Let's begin with a 91-residue minibinder and the way it sits on its target, a DUF4288 domain-containing protein from the Terrabacteria group.

Here is the target: MTVDSSHTQETSFYIAVVLFESSSTTNDRPLYEECFILIQANSLEEAREKALLYSRQQECSYQNQYNDTITWTCKQIIDVNSVLYDDFSNVTEIYARHFRNYAAYCQFEPLLSGEEL

And here is our starting design: SELEKELRQALAELREAYLKALGGSPEEVEKEIAKKTFTIPLQTANGLETITFRYSQAEEVLKKLTEEEQKQFVNSIARIQKRPAADILLQ

Co-folded model of the target and the binder:
Amino acid sequence: MTVDSSHTQETSFYIAVVLFESSSTTNDRPLYEECFILIQANSLEEAREKALLYSRQQECSYQNQYNDTITWTCKQIIDVNSVLYDDFSNVTEIYARHFRNYAAYCQFEPLLSGEEL
Amino acid sequence: SELEKELRQALAELREAYLKALGGSPEEVEKEIAKKTFTIPLQTANGLETITFRYSQAEEVLKKLTEEEQKQFVNSIARIQKRPAADILLQ
């Protein structure tokens, strides 16, 4: 007697990094939003499908306070991968990127290093 | 319903964001908010579709949607509240 446990496949956690771009009818400087999305899926392929669907579902447009039409579109799905660690605890590292060009990093976004804590 | 309460909360937060950004008399501000137009996507049986509505129509729109579409609708409106209302970043 076999119980078909293959249909209850064990899920895993993935992280997707998605870039959204805004546009405005009156302002030609787009605003960008980088989202880090935790996804529960049975495979990397399913996680990619979920990331794509989520990204399309976040596209929208609306009028801001000045009656400009703001439109958000998915610019790029930058990465979809397994989380680094899925033993969620008080402190859990779920995503990391590696790079060599520190000067470009600083010019890109002077966030934490450029702001007094 | 639970989704109706969530929608009213999301709309209230959007309204407050607009109020902070707009000046003028309360009557003029409310008229401006009521007219704000939104277009959001919904996954339907026919694929990904969009709907367009005014702030004042959001509760009516919700009632015409399936339960799954209602969840998406409420989430999309709540998400807009968390994005800047304009391309203006606070400096």

Every structure and every change in binding that follows is computed, and none is measured.

The binder's first strand pairs with a target strand, its Thr37 and Thr39 making backbone hydrogen bonds to target Gln63 and Ser61. Between them, binder Phe38 rests against target Tyr62. The binder's first helix gathers around target Gln65, while its fourth helix offers Arg79 and Arg83 as salt-bridge partners for target Glu33.

## Position 79

The binder bearing arginine 79 to lysine is predicted to stick to the target about as well as the starting design. Lysine keeps the salt bridge to target Glu33, so either positive side chain seems to serve. We stay with arginine.

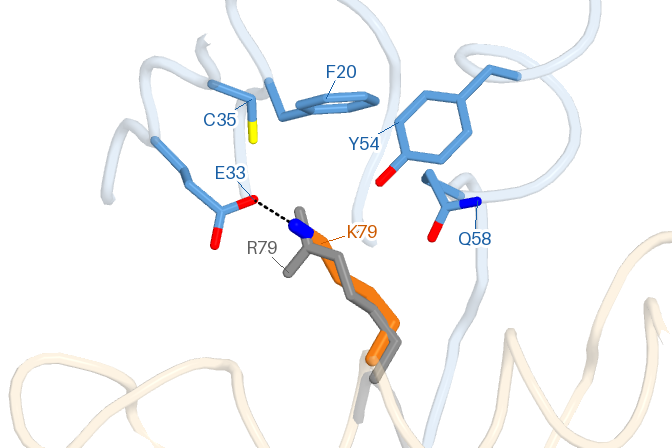
Arginine 79 to lysine, with the old side chain gray, the new one orange, and target residues including Glu33 blue. The close-ups each come from a single predicted structure, whose polar contacts are dashed; only those that persist from model to model count as bonds in the text.

## Positions 38 and 79

Changing phenylalanine 38 to isoleucine and arginine 79 to asparagine renders the binder less potent in predicted binding. We give up the ring beside target Tyr62 and the charge facing target Glu33. Either could matter, but this design cannot be placed reliably on the target.

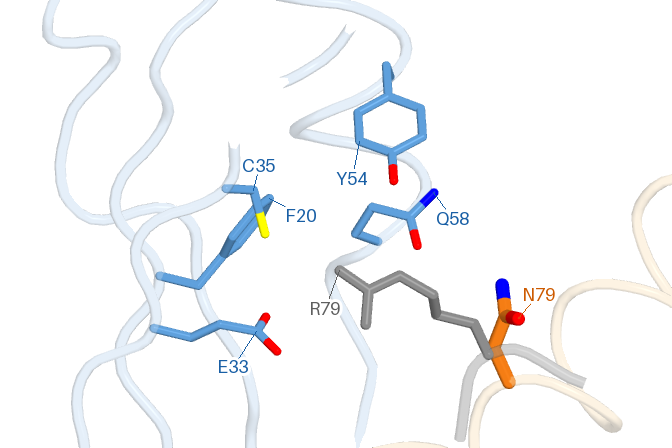
Arginine 79 to asparagine, near target Glu33, Tyr54 and Gln58.

## Positions 36 and 85

So here's the deal with lysine 36 to glutamine plus alanine 85 to leucine: predicted binding is worse. The binder's loop lysine hydrogen-bonds to target Asn67 and the backbone of Asn64 and Gln65, whereas its fourth-helix alanine has no lasting contact. The new arrangement is uncertain, so the cause stays open.

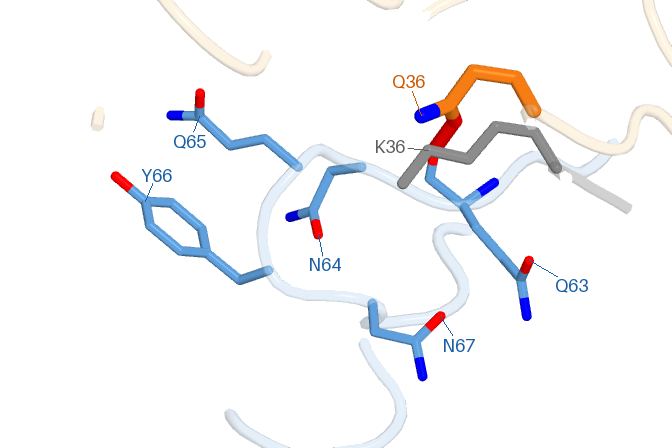
Lysine 36 to glutamine, near target Asn64, Gln65 and Asn67.

## Positions 22 and 38

With leucine 22 to aspartate and phenylalanine 38 to aspartate, the modelled interaction loses a great deal of strength. The original side chains lie against target Gln65 and Tyr62, respectively. No dependable structure emerges, but burying charges in place of greasy groups is probably costly.

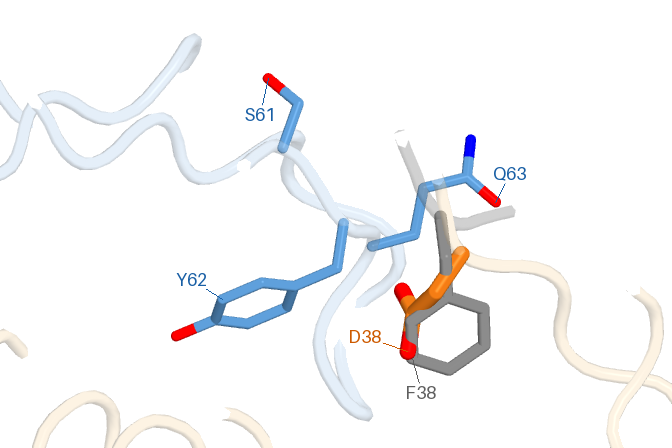
Phenylalanine 38 to aspartate, near target Ser61, Tyr62 and Gln63.

## Positions 21 and 32

With the starting design still our baseline, alanine 21 to histidine plus glutamate 32 to proline sharply lowers predicted affinity. Originally, the alanine nestles against target Gln65 and the glutamate grazes target Asn67. Histidine might crowd the interface, or proline might disrupt the binder's second helix; without a trustworthy pose, we can't tell.

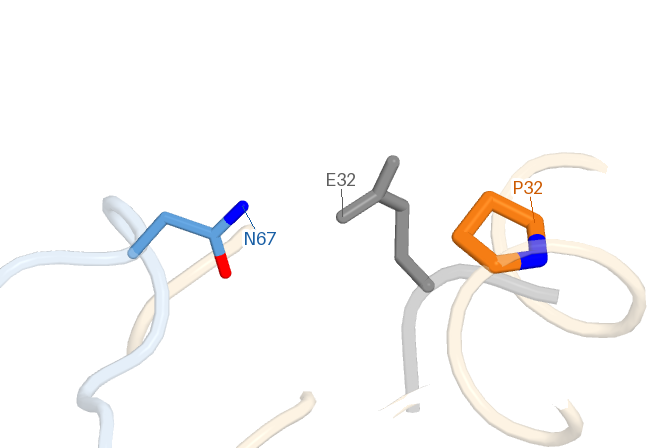
Glutamate 32 to proline, overlaid on the earlier pose near target Asn67.

## Positions 19 and 35

The binder bearing leucine 19 to glutamine and lysine 35 to glycine is expected to stick better than the starting design. Neither residue at first-helix position 19 holds a target contact, and loop position 35 only brushes target Gln63 either way.

Elsewhere, binder Lys36 settles against target Gln63 and binder Gln91 gains a backbone hydrogen bond to target Asn27, but other contacts disappear. The contacts offer no clear explanation. We carry both substitutions forward.

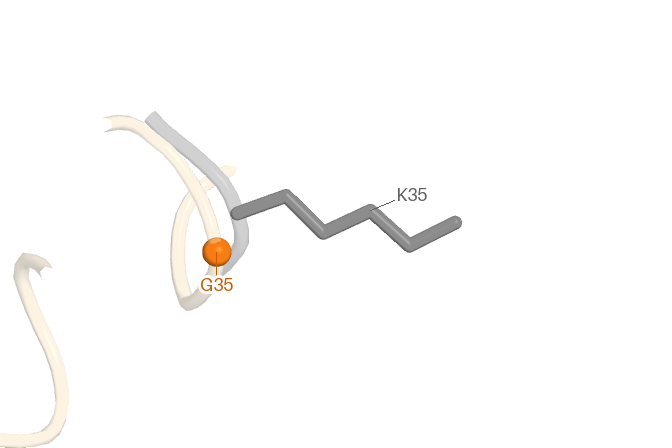
Lysine 35 to glycine in the binder.

## Positions 79 and 91

Arginine 79 to tyrosine with glutamine 91 to glutamate leaves predicted binding about as potent as in the best design so far. Tyrosine trades the salt bridge to target Glu33 for a hydrogen bond and leans on target Gln58, while the binder's last residue releases target Asn27. Perhaps gains and losses cancel. We keep neither.

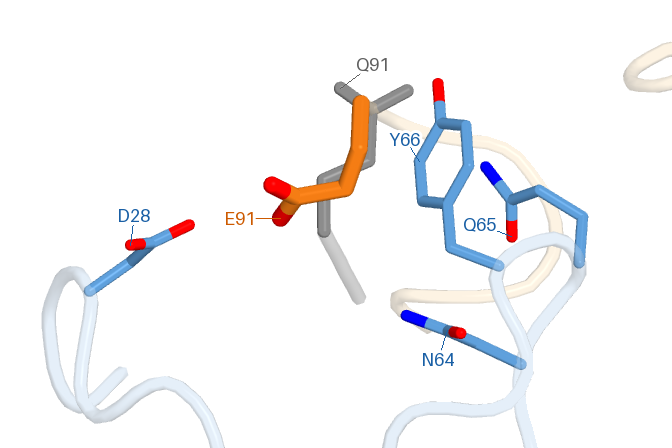
Glutamine 91 to glutamate, near target Asp28, Gln65 and Tyr66.

## Position 38

With phenylalanine 38 to histidine, the computed interaction is far weaker than in the best design so far. Histidine still meets target Tyr62, and new contacts appear elsewhere, though binder Arg83 loses its hydrogen bond to the backbone of target Gln58. A smaller, more polar ring probably suits this patch poorly, even while touching it.

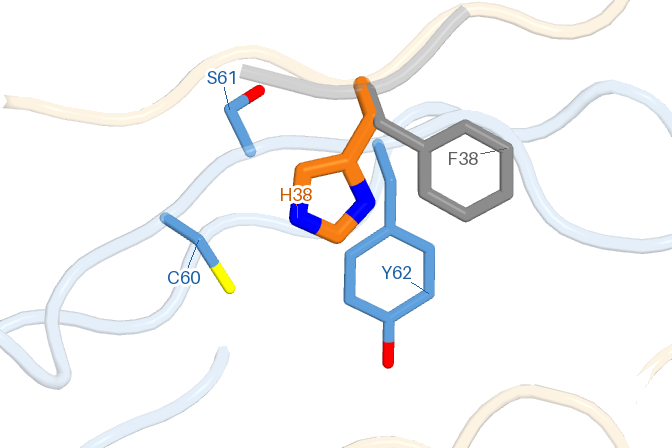
Phenylalanine 38 to histidine, near target Cys60, Ser61 and Tyr62.

## Positions 21 and 41

Here's the story with alanine 21 to serine plus proline 41 to threonine: the design is predicted to bind better. Serine stays against target Gln65 and adds a hydrogen bond to it. Threonine, on the first strand, preserves proline's contact with target Gln57 and replaces packing against target Glu59 with a hydrogen bond to its backbone.

Small hydroxyl-bearing residues plausibly suit this polar surface, though we can't divide the credit. Both substitutions stay.

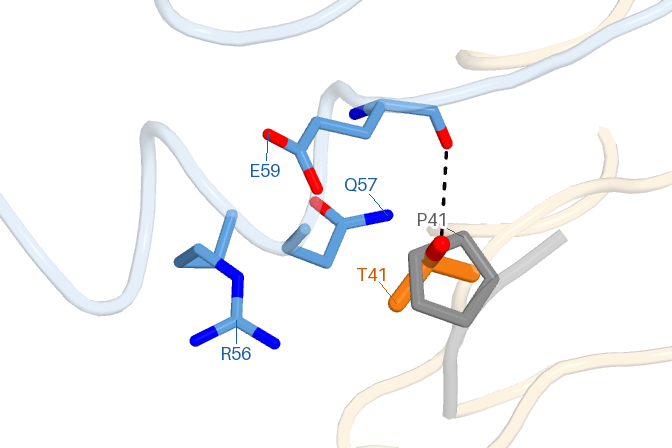
Proline 41 to threonine, near target Arg56, Gln57 and Glu59.

## Positions 38 and 80

Against that new baseline, phenylalanine 38 to tyrosine plus isoleucine 80 to tryptophan greatly lowers predicted affinity. Both original residues touch target Tyr62. The new tyrosine still does, but the fourth-helix tryptophan meets target Cys60 instead, and the binder shifts. This shared space may not accommodate the added bulk.

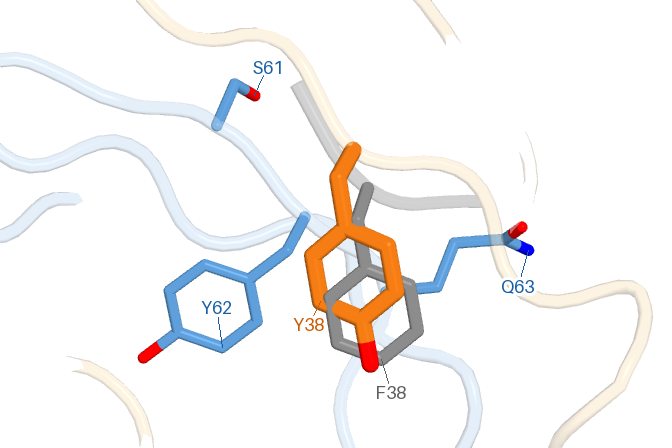
Phenylalanine 38 to tyrosine, near target Ser61, Tyr62 and Gln63.

## Positions 18 and 86

The binder carrying tyrosine 18 to tryptophan and alanine 86 to proline is predicted to stick less well than the best design so far. Tryptophan retains contact with target Gln65, but loses tyrosine's packing against Asn64 and its hydrogen bond to the Gln63 backbone. Proline gives up a glancing contact with target Leu31 and may strain the fourth helix. Either could be responsible.

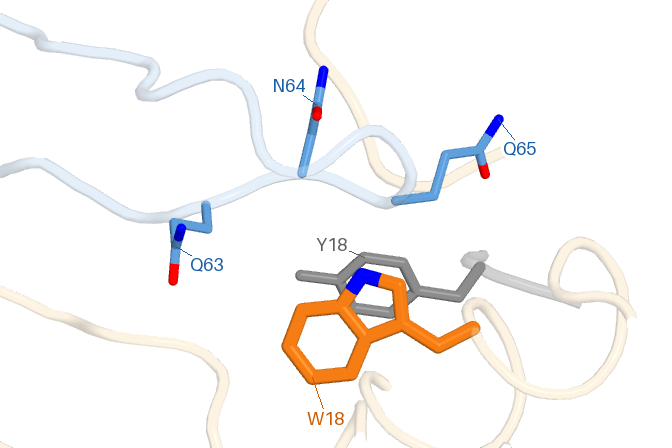
Tyrosine 18 to tryptophan, near target Gln63, Asn64 and Gln65.

## Positions 35 and 37

Glycine 35 to asparagine with threonine 37 to histidine makes for less potent modelled binding. Binder position 35 still skims target Gln63, and histidine keeps threonine's hydrogen bonds to it, so these contacts don't account for the loss.

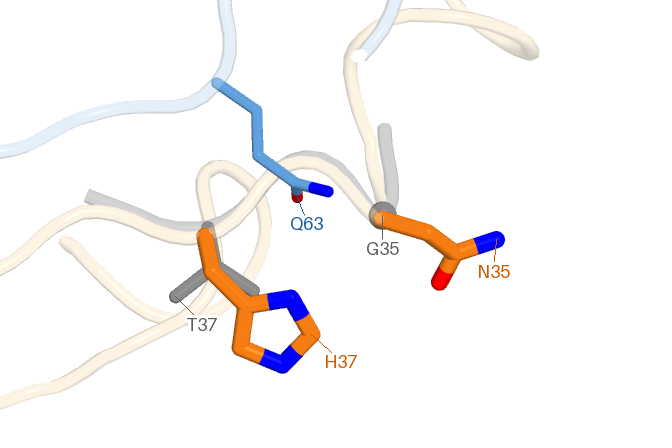
Threonine 37 to histidine and glycine 35 to asparagine, near target Gln63.

## Position 38 again

So what about phenylalanine 38 to methionine? Predicted binding is about the same. Methionine makes only light contact with target Ser61 and Tyr62, where phenylalanine rests against the tyrosine. Set beside the histidine result, this suggests that hydrophobic character matters more than a ring. We retain phenylalanine.

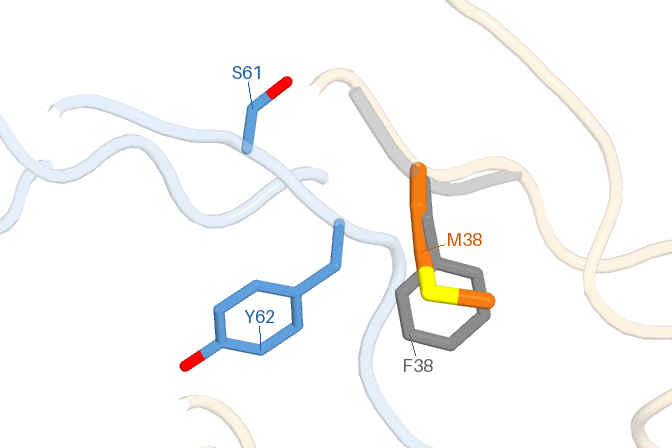
Phenylalanine 38 to methionine, near target Ser61 and Tyr62.

## Position 84

With proline 84 to phenylalanine, the predicted interaction gains strength over the best design so far. Proline sits against target Glu33, whereas phenylalanine reaches from the fourth helix to target Tyr62, Asn64 and Gln65. Binder Arg79 also picks up hydrogen bonds to target Tyr54 and Gln58. The ring probably covers surface that proline cannot reach, and we keep it.

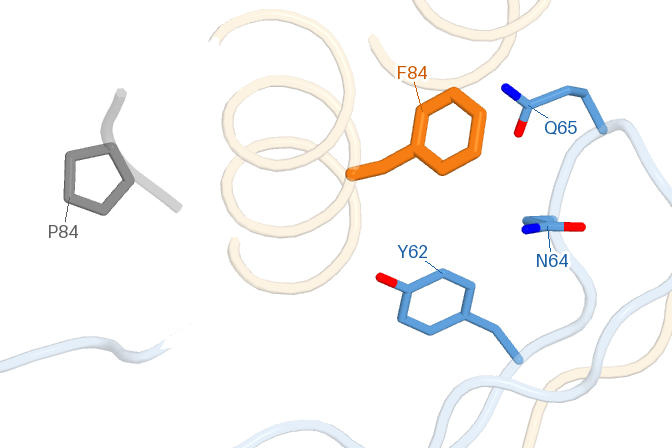
Proline 84 to phenylalanine, with the old binder overlaid on the new pose near target Tyr62, Asn64 and Gln65.

## Position 79 again

Taking this updated design as the baseline, arginine 79 to lysine leaves computed affinity roughly unchanged. Lysine drops the contacts with target Tyr54 and Gln58 but keeps the Glu33 salt bridge, suggesting that those extra contacts add little. Arginine stays.

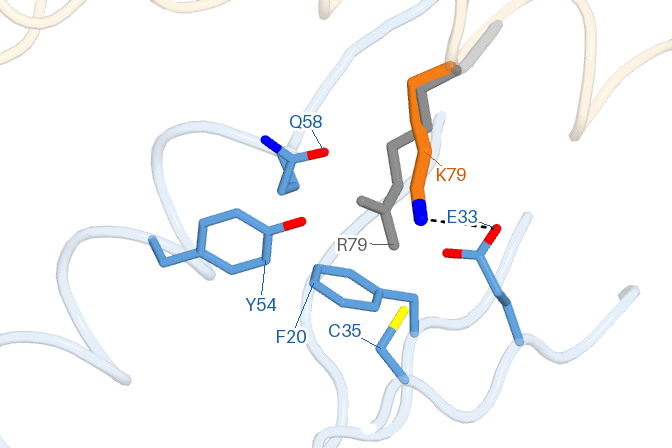
Arginine 79 to lysine, near target Glu33, Tyr54 and Gln58.

## Position 91

The binder bearing glutamine 91 to valine is expected to stick about as well as the best design so far. Glutamine scarcely reaches target Arg29 and Gln65, while valine's backbone hydrogen-bonds to Arg29. A bond at a chain end may be worth little, and we keep glutamine.

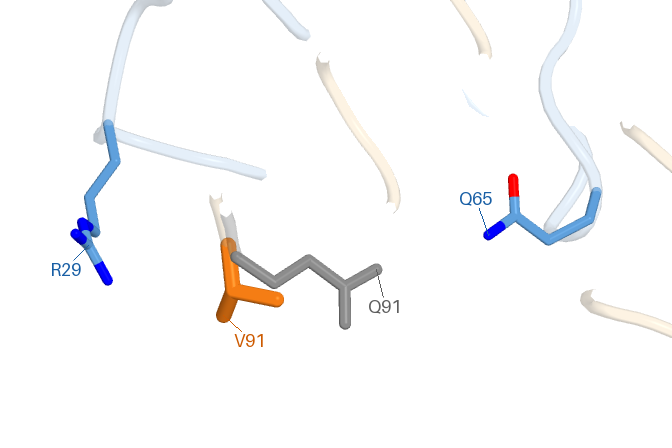
Glutamine 91 to valine, near target Arg29 and Gln65.

## What this target wants

Our best design overall combines leucine 19 to glutamine, alanine 21 to serine, lysine 35 to glycine, proline 41 to threonine and proline 84 to phenylalanine. It is predicted to bind far better than the start, with a confidently modelled interface.

Here is its sequence: SELEKELRQALAELREAYQKSLGGSPEEVEKEIAGKTFTITLQTANGLETITFRYSQAEEVLKKLTEEEQKQFVNSIARIQKRFAADILLQ

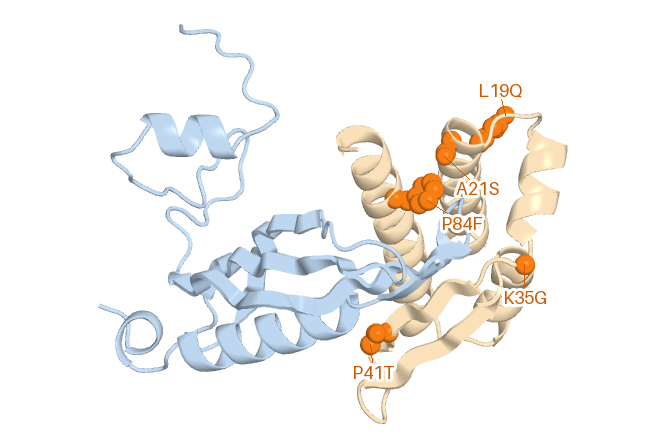
The final complex, with the target pale blue, the binder pale orange, and substituted side chains as orange spheres.

The predictions favor a binder that pairs its Thr37 and Thr39 with the target strand and surrounds target Tyr62 with hydrophobic side chains: phenylalanine or methionine at 38, isoleucine at 80 and phenylalanine at 84. Around that core, they favor hydrogen bonding from binder Tyr18, Ser21, Lys36 and Thr41, along with Gln19 and Gly35, although that evidence comes from paired substitutions. Facing target Glu33, keep binder Arg83, which is never varied here, and a salt-bridge or hydrogen-bond partner at 79.

Above all, the predictions argue against a polar residue such as histidine at binder position 38. More tentatively, they discourage extra bulk at 21, 37 and 80, and new prolines within helices.